The surface we are looking at belongs to an S1C family serine protease from Anaerotignum. It has an exposed strand, with a largely nonpolar patch on one side and a helix on the other, and a 90-residue minibinder lies across all three. None of these binders has been made or tested, so every structure and every effect on binding is a prediction.

Here is the target, possibly a single domain of the protein: VAQDLLEDGTVTTPYIGIMGTSITSENVSLYKLPVGALIVEVTEGGPAAQAGIQAGDIITEFNGKTVMDMDSLSELVKETEIGQTVSVHIIRNGEKGMDLQLTIQDKNA

And here is the starting binder: MSEELKEKVEELVEEIEELESGKADPTEAIPILAAAYAIAKAVAEIDPEAAELLKKIVGDDDDDDNVQEIDIDKLIELMKELRKKILESE

Co-folded model of the target and the binder:
Amino acid sequence: VAQDLLEDGTVTTPYIGIMGTSITSENVSLYKLPVGALIVEVTEGGPAAQAGIQAGDIITEFNGKTVMDMDSLSELVKETEIGQTVSVHIIRNGEKGMDLQLTIQDKNA
Amino acid sequence: MSEELKEKVEELVEEIEELESGKADPTEAIPILAAAYAIAKAVAEIDPEAAELLKKIVGDDDDDDNVQEIDIDKLIELMKELRKKILESE
């Protein structure tokens, strides 16, 4: 199975190893927070964890592009390649944001 | 459900209600929601009904989505339902 994921025509799924939720105006518990993807849990040992992303971070940019919600983040991740390193901008504790480097892994590896 | 877990549920729901009423700083919502998810997982290990509800909060469990999304409104509902069950059992 793992070898099939490494061959032409195999299913590979770029992923970053997070569970999150969208910050929107409809989410009254989160109003006044920056628009983006709020991280609720990070997969141990996954790309986000290795990049230093933690629960409570808000991803606002991924690979130089704006993250508006979880759907936009998912689309941007789908555009990457396994092994690609991208810049991720996060806001932590409501402070000025920071840039992290994240290397894309295959969800199915 | 253990007495420690019951206390955590009750404390968490009080914090959620403070956020909803505007008594708490909205930036405090982040650690509260992360704690809510952790508690929901713990309860789901011992309560099949909670486990079923948690699956709906996280979405379909066999998705190949490259990120996983959680439904915060349903998570809050679960926490409030757990408090109701605790009160009814006392």
């Amino acid at each position: 199975v793992a070898q099939d994921l490494l061959e032409d025509g195999t299913v590979t799924t770029p992923y970053i190893g997070i569970m999150g939720t969208s910050i929107t105006s409809e989410n009254v518990s989160l109003y006044k927070l920056p628009v983006g993807a709020l991280i609720v849990e990070v997969t141990e040992g996954g790309p986000a964890a290795q990049a230093g992303i933690q629960a409570g971070d808000i991803i606002t940019e991924f690979n130089g592009k704006t993250v508006m919600d979880m759907d936009s983040l998912s689309e941007l991740v789908k555009e990457t390649e396994i092994g690609q390193t991208v810049s991720v901008h996060i806001i932590r504790n409501g402070e000025k944001g920071m840039d992290l480097q994240l290397t894309i892994q295959d969800k199915n590896a | 459900m253990s007495e420690e877990l019951k206390e955590k549920v009750e404390e968490l729901v009080e914090e959620i209600e403070e956020l909803e009423s505007g008594k708490a700083d909205p930036t405090e919502a982040i650690p509260i929601l992360a704690a809510a998810y952790a508690i929901a997982k713990a309860v789901a290990e011992i309560d099949p009904e909670a486990a079923e509800l948690l699956k709906k909060i996280v979405g379909d469990d066999d998705d190949d989505d490259n990120v996983q999304e959680i439904d915060i409104d349903k998570l809050i509902e679960l926490m409030k339902e757990l408090r109701k069950k605790i009160l009814e059992s006392e």

Binder Q68 and I70 pair with the target strand through backbone hydrogen bonds to I18, G20 and T21. The binder's second helix covers the patch around target L33, L38 and V40, while a loop brings binder N66 and V67 against the target helix carrying S74.

## Position 66

We begin in that loop with N66->G. The asparagine rests against target Y15, S74 and V77 and hydrogen bonds to S74.

The mutant ranks about level with the start, so we keep asparagine. Glycine gives up those contacts but forms backbone hydrogen bonds with target G17 and I18. Nearby, binder D65 trades target K107 for I16 and S74, and binder D63 gains a salt bridge to target K78. The loop seems to exchange one workable arrangement for another.

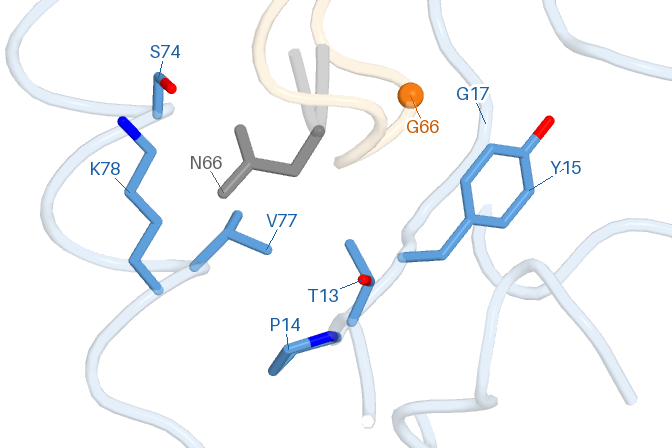
N66->G beside target Y15, G17, S74 and V77, with the old side chain in gray, the new residue in orange and the target in blue. These views use one predicted model apiece and draw its polar contacts as dashes; the text goes by what most predictions agree on, which may be fewer bonds.

## Position 41

Now take K41->N, in the second helix. This binder lysine forms a salt bridge with target E41.

Predicted binding is weaker, and lysine stays. Asparagine finds no lasting partner, and binder Y37 also loses touch with target E41. A short, neutral side chain probably cannot replace a long, positive one beside this acid.

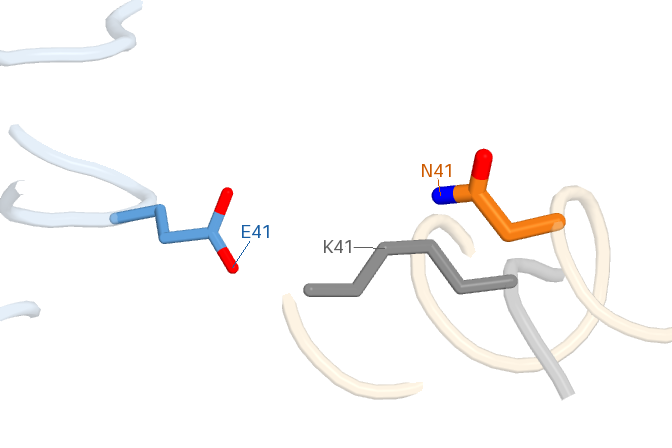
Binder K41->N with target E41.

## Position 34

On the same helix, A34->V replaces an alanine that only grazes target V40.

This mutant ranks higher and becomes the best design so far. Valine reaches target A55, suggesting that its extra nonpolar bulk fills spare room. Elsewhere, binder N66 picks up target K78, while binder P26 slips off target Y31.

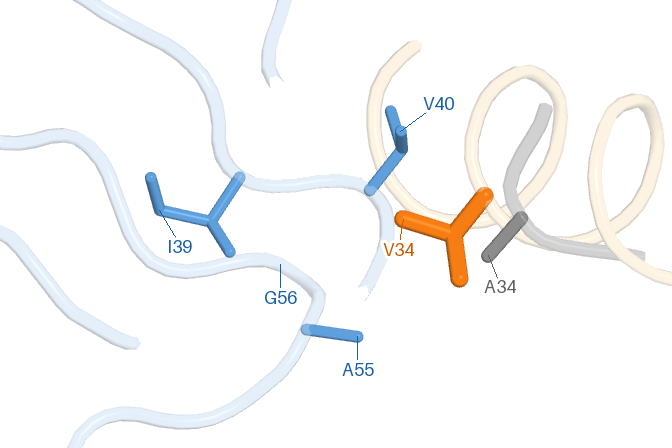
A34->V among target I39, V40, A55 and G56.

## Position 58

In the third helix, V58->W changes a valine that leans on target M19.

The result is weaker predicted binding, so we retain valine. Tryptophan still touches M19 and gains no other partner. Binder Y37, Q68 and I70 already gather around that methionine, so a large ring may be hard to accommodate.

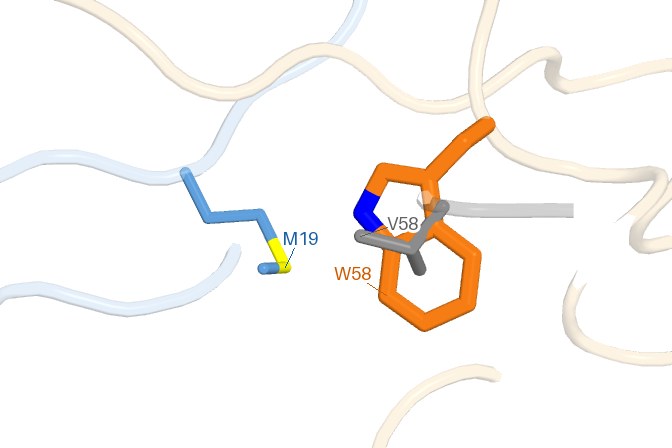
V58->W next to target M19.

## Position 62

What about D62->N? In the best design so far, this loop aspartate shares a backbone hydrogen bond with target K107.

The ranking hardly moves, and the substitution is left behind. Asparagine makes no persistent contact with the target, which suggests that this particular bond contributes little.

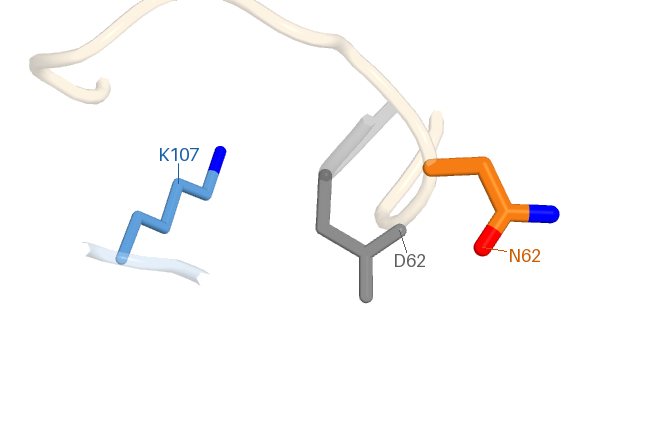
D62->N with target K107.

## Position 33

Back on the second helix, we have L33->W. The binder's leucine lies against target L30 and L38.

Predicted binding is stronger, and we carry tryptophan forward alongside V34. The ring keeps target L38 and, in place of L30, reaches N27, Y31 and the target's own L33. Binder L19 and P26 also settle against target Y31. A broad aromatic face likely covers this patch more fully than leucine can.

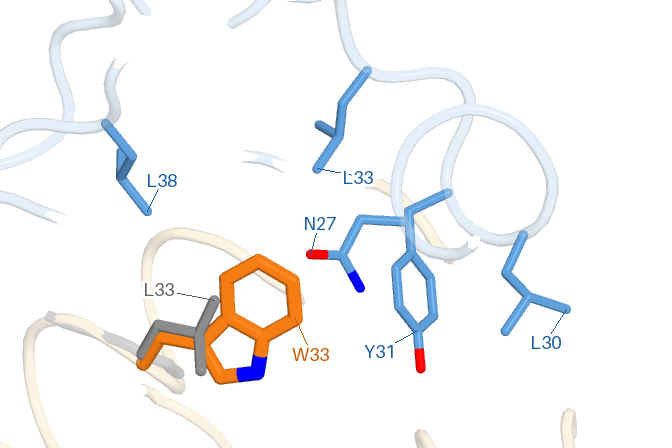
Binder L33->W among target N27, L30, Y31, L33 and L38.

## Positions 30 and 66

Here I30->T comes together with N66->G. Binder I30 touches target L33, L38, G56 and I58, while binder N66 sits against target Y15, S74, V77 and K78.

The pair ranks lower, and neither is kept. Threonine holds only L38, and glycine again bonds to the backbone of target G17 and I18. Since glycine alone makes little difference on the starting binder, we might suspect threonine's hydroxyl in a nonpolar site, but that substitution is not isolated here.

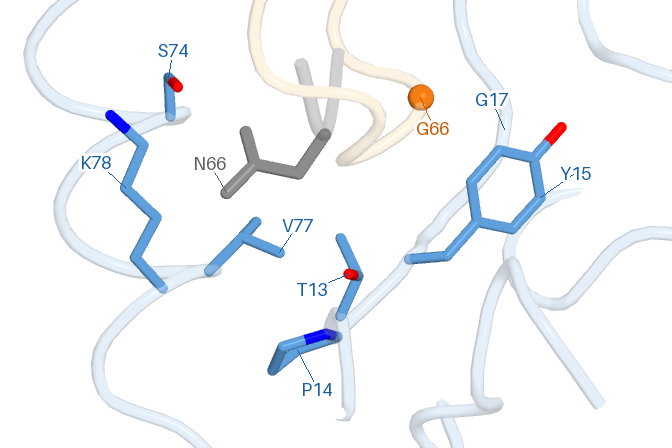
N66->G near target Y15, G17, S74, V77 and K78.

## Positions 29 and 70

This mutant combines A29->K with I70->L. The alanine touches target Y31. The isoleucine contacts target M19 and V40, with backbone hydrogen bonds to G20 and T21.

Predicted binding is far weaker, so both are dropped. Leucine preserves the isoleucine's contacts, whereas lysine loses Y31 and finds nothing steady instead. That points toward a long, charged residue fitting poorly at 29, although leucine may share the cost.

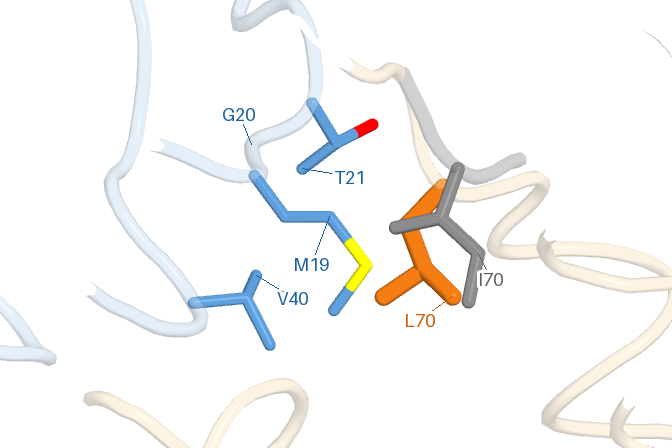
I70->L beside target M19, G20, T21 and V40.

## Positions 37 and 58

Consider Y37->F with V58->T. Both original residues touch target M19, and the tyrosine also meets target V40 and E41.

Predicted binding is essentially unchanged, and we stay with the originals. Both replacements keep the same partners. Unless opposing effects cancel, the ring seems to matter more than its hydroxyl at 37, and a residue of valine's size seems sufficient at 58.

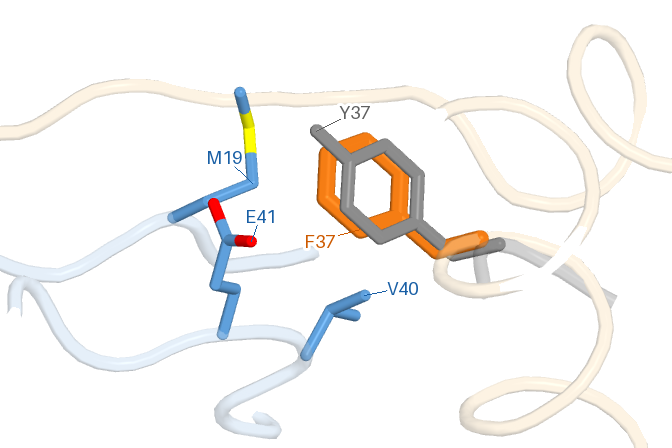
Y37->F against target M19, V40 and E41.

## Position 29

A29->S adds a hydroxyl to the binder alanine that touches target Y31.

The mutant ranks far lower, and alanine remains. Serine still meets Y31, but binder L19 loses that tyrosine, binder I30 loses target I58, and binder W33 loses target N27. A polar group here may unsettle the surrounding packing.

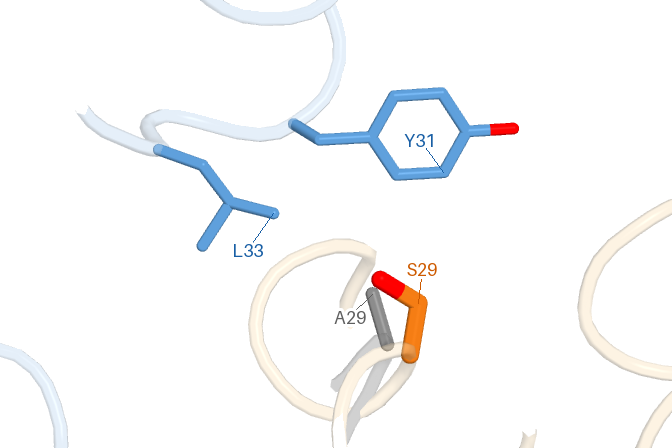
A29->S beside target Y31 and L33.

## Position 30

Next door, I30->A trims the isoleucine that spans target L33, L38, G56 and I58.

We see about the same ranking, so isoleucine stays. Alanine touches only L38, which makes the other contacts look dispensable. Threonine loses those same contacts, so the lower rank of I30->T with N66->G more likely reflects polarity, or the combination, than lost bulk.

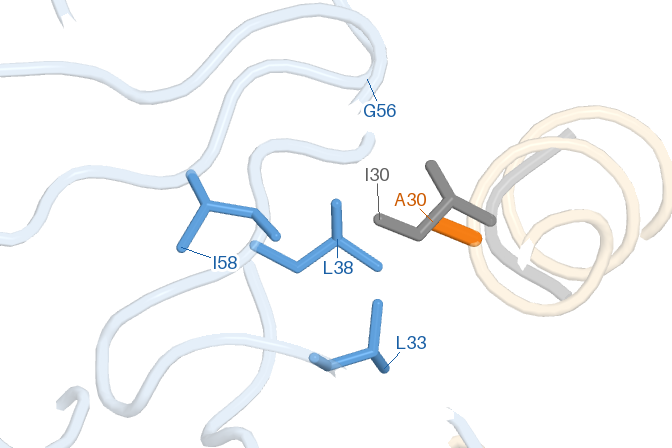
I30->A with target L33, L38, G56 and I58.

## Positions 65 and 72

Now D65->E arrives with I72->L. The loop aspartate has a backbone hydrogen bond with target K107, and the isoleucine, in the fourth helix, rests on target T21.

Together they give stronger predicted binding, and both join the best design so far. Glutamate keeps the bond with K107, while L72 makes a backbone hydrogen bond with T21 in place of the packing. Binder K41 adds packing against target E41, and binder N66 shifts its hydrogen bonding from target S74 to the backbone of P14. The binder may sit a little differently, but we cannot credit either substitution alone.

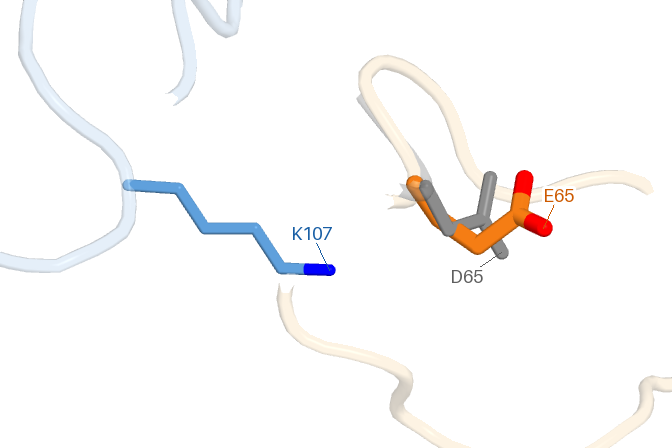
D65->E with target K107.

## Position 70

On the binder's strand, I70->V shortens a residue that touches target M19 and makes backbone hydrogen bonds with G20 and T21.

Predicted binding holds steady, and we keep isoleucine. Valine preserves all of these contacts, as we might expect when the pairing runs through the backbone and both side chains suit a strand.

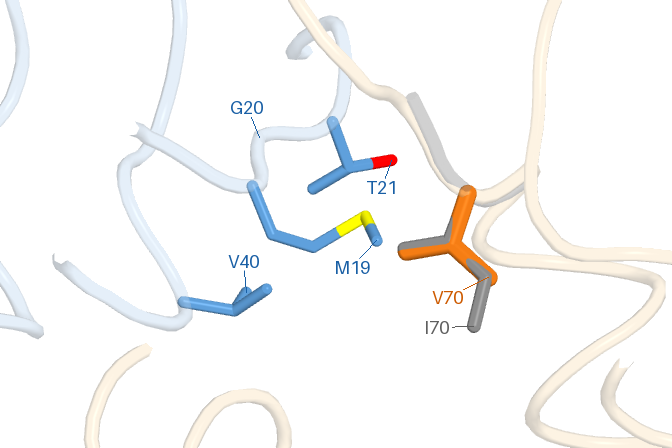
I70->V beside target M19, G20, T21 and V40.

## Position 29 again

We return to A29->S, now in a binder carrying E65 and L72. The alanine still lies against target Y31.

This ranks lower, though less sharply than before, and is set aside. Serine keeps Y31, and binder E65 even gains a salt bridge to target K107, so the contacts do not explain the drop. The cost of partly burying a hydroxyl would fit both serine mutants.

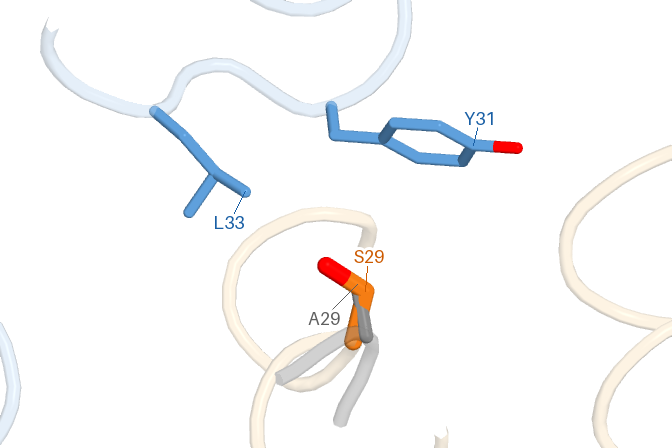
A29->S with target Y31 and L33.

## Positions 30 and 38

Here I30->A is paired with A38->T. The isoleucine covers target L33, L38, G56 and I58, while binder A38 has no regular partner on the target.

The ranking is much the same, and neither substitution is adopted. Alanine at 30 again retains only L38, and threonine at 38 makes no steady contact. This supports the idea that bulk at 30 is optional.

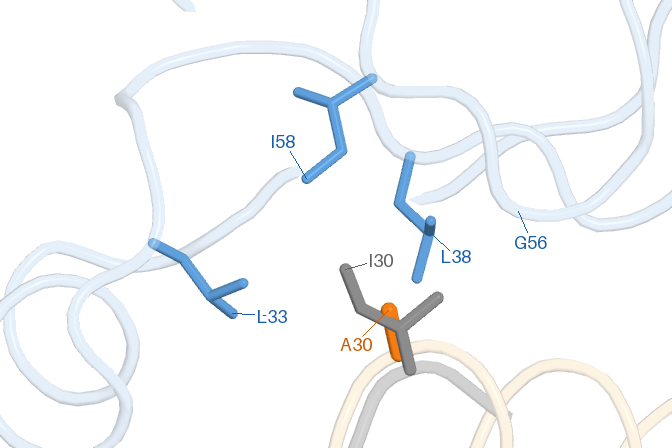
I30->A among target L33, L38, G56 and I58.

## Position 69

E69->K reverses a charge on the binder's strand. The glutamate touches target M70 and sits close to target D71, another acid.

There is no clear change in predicted binding, so glutamate stays. Lysine keeps M70 and forms a salt bridge with D71, but binder D64 now lies near that same acid. The new repulsion may offset the attraction, or the bridge may simply be worth little.

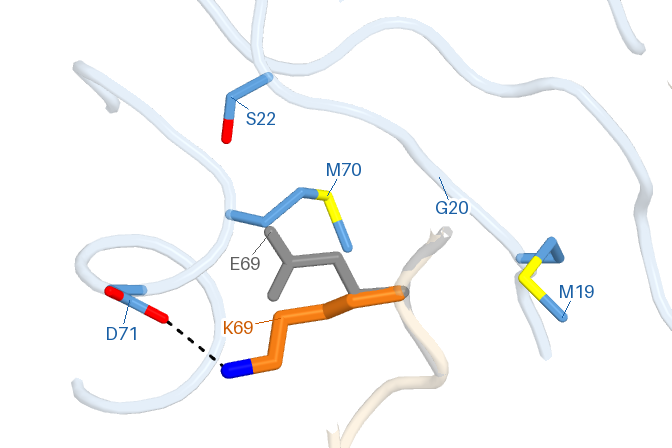
E69->K near target S22, M70 and D71.

## What this surface asks for

The best design overall carries L33->W, A34->V, D65->E and I72->L. It ranks far higher than the start, and its interface is predicted with confidence.

Here is its sequence: MSEELKEKVEELVEEIEELESGKADPTEAIPIWVAAYAIAKAVAEIDPEAAELLKKIVGDDDDDENVQEIDLDKLIELMKELRKKILESE

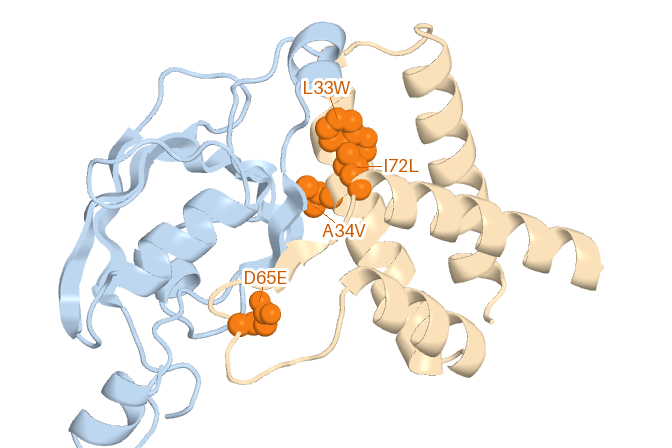
The final complex, with the target in pale blue, the binder in pale orange and the side chains changed from the start as orange spheres.

So what do the predictions favor? They favor backbone pairing from binder Q68 and I70 to the target strand, with nonpolar V67 alongside and either isoleucine or valine at 70. On either side of that segment, E65 and L72 are favored as a pair. Along the second helix, they favor a small nonpolar alanine at 29 against target Y31, a broad tryptophan at 33 and a valine at 34. An aromatic ring at 37 covers target M19 and V40, and a lysine at 41 meets target E41. Position 30 accepts isoleucine or alanine, and positions 62, 66 and 69 each tolerate the single substitution tried.

The predictions argue against serine at 29, tryptophan at 58 and giving up the lysine at 41. Lysine at 29 and threonine at 30 are also suspect, though we see each only alongside another substitution.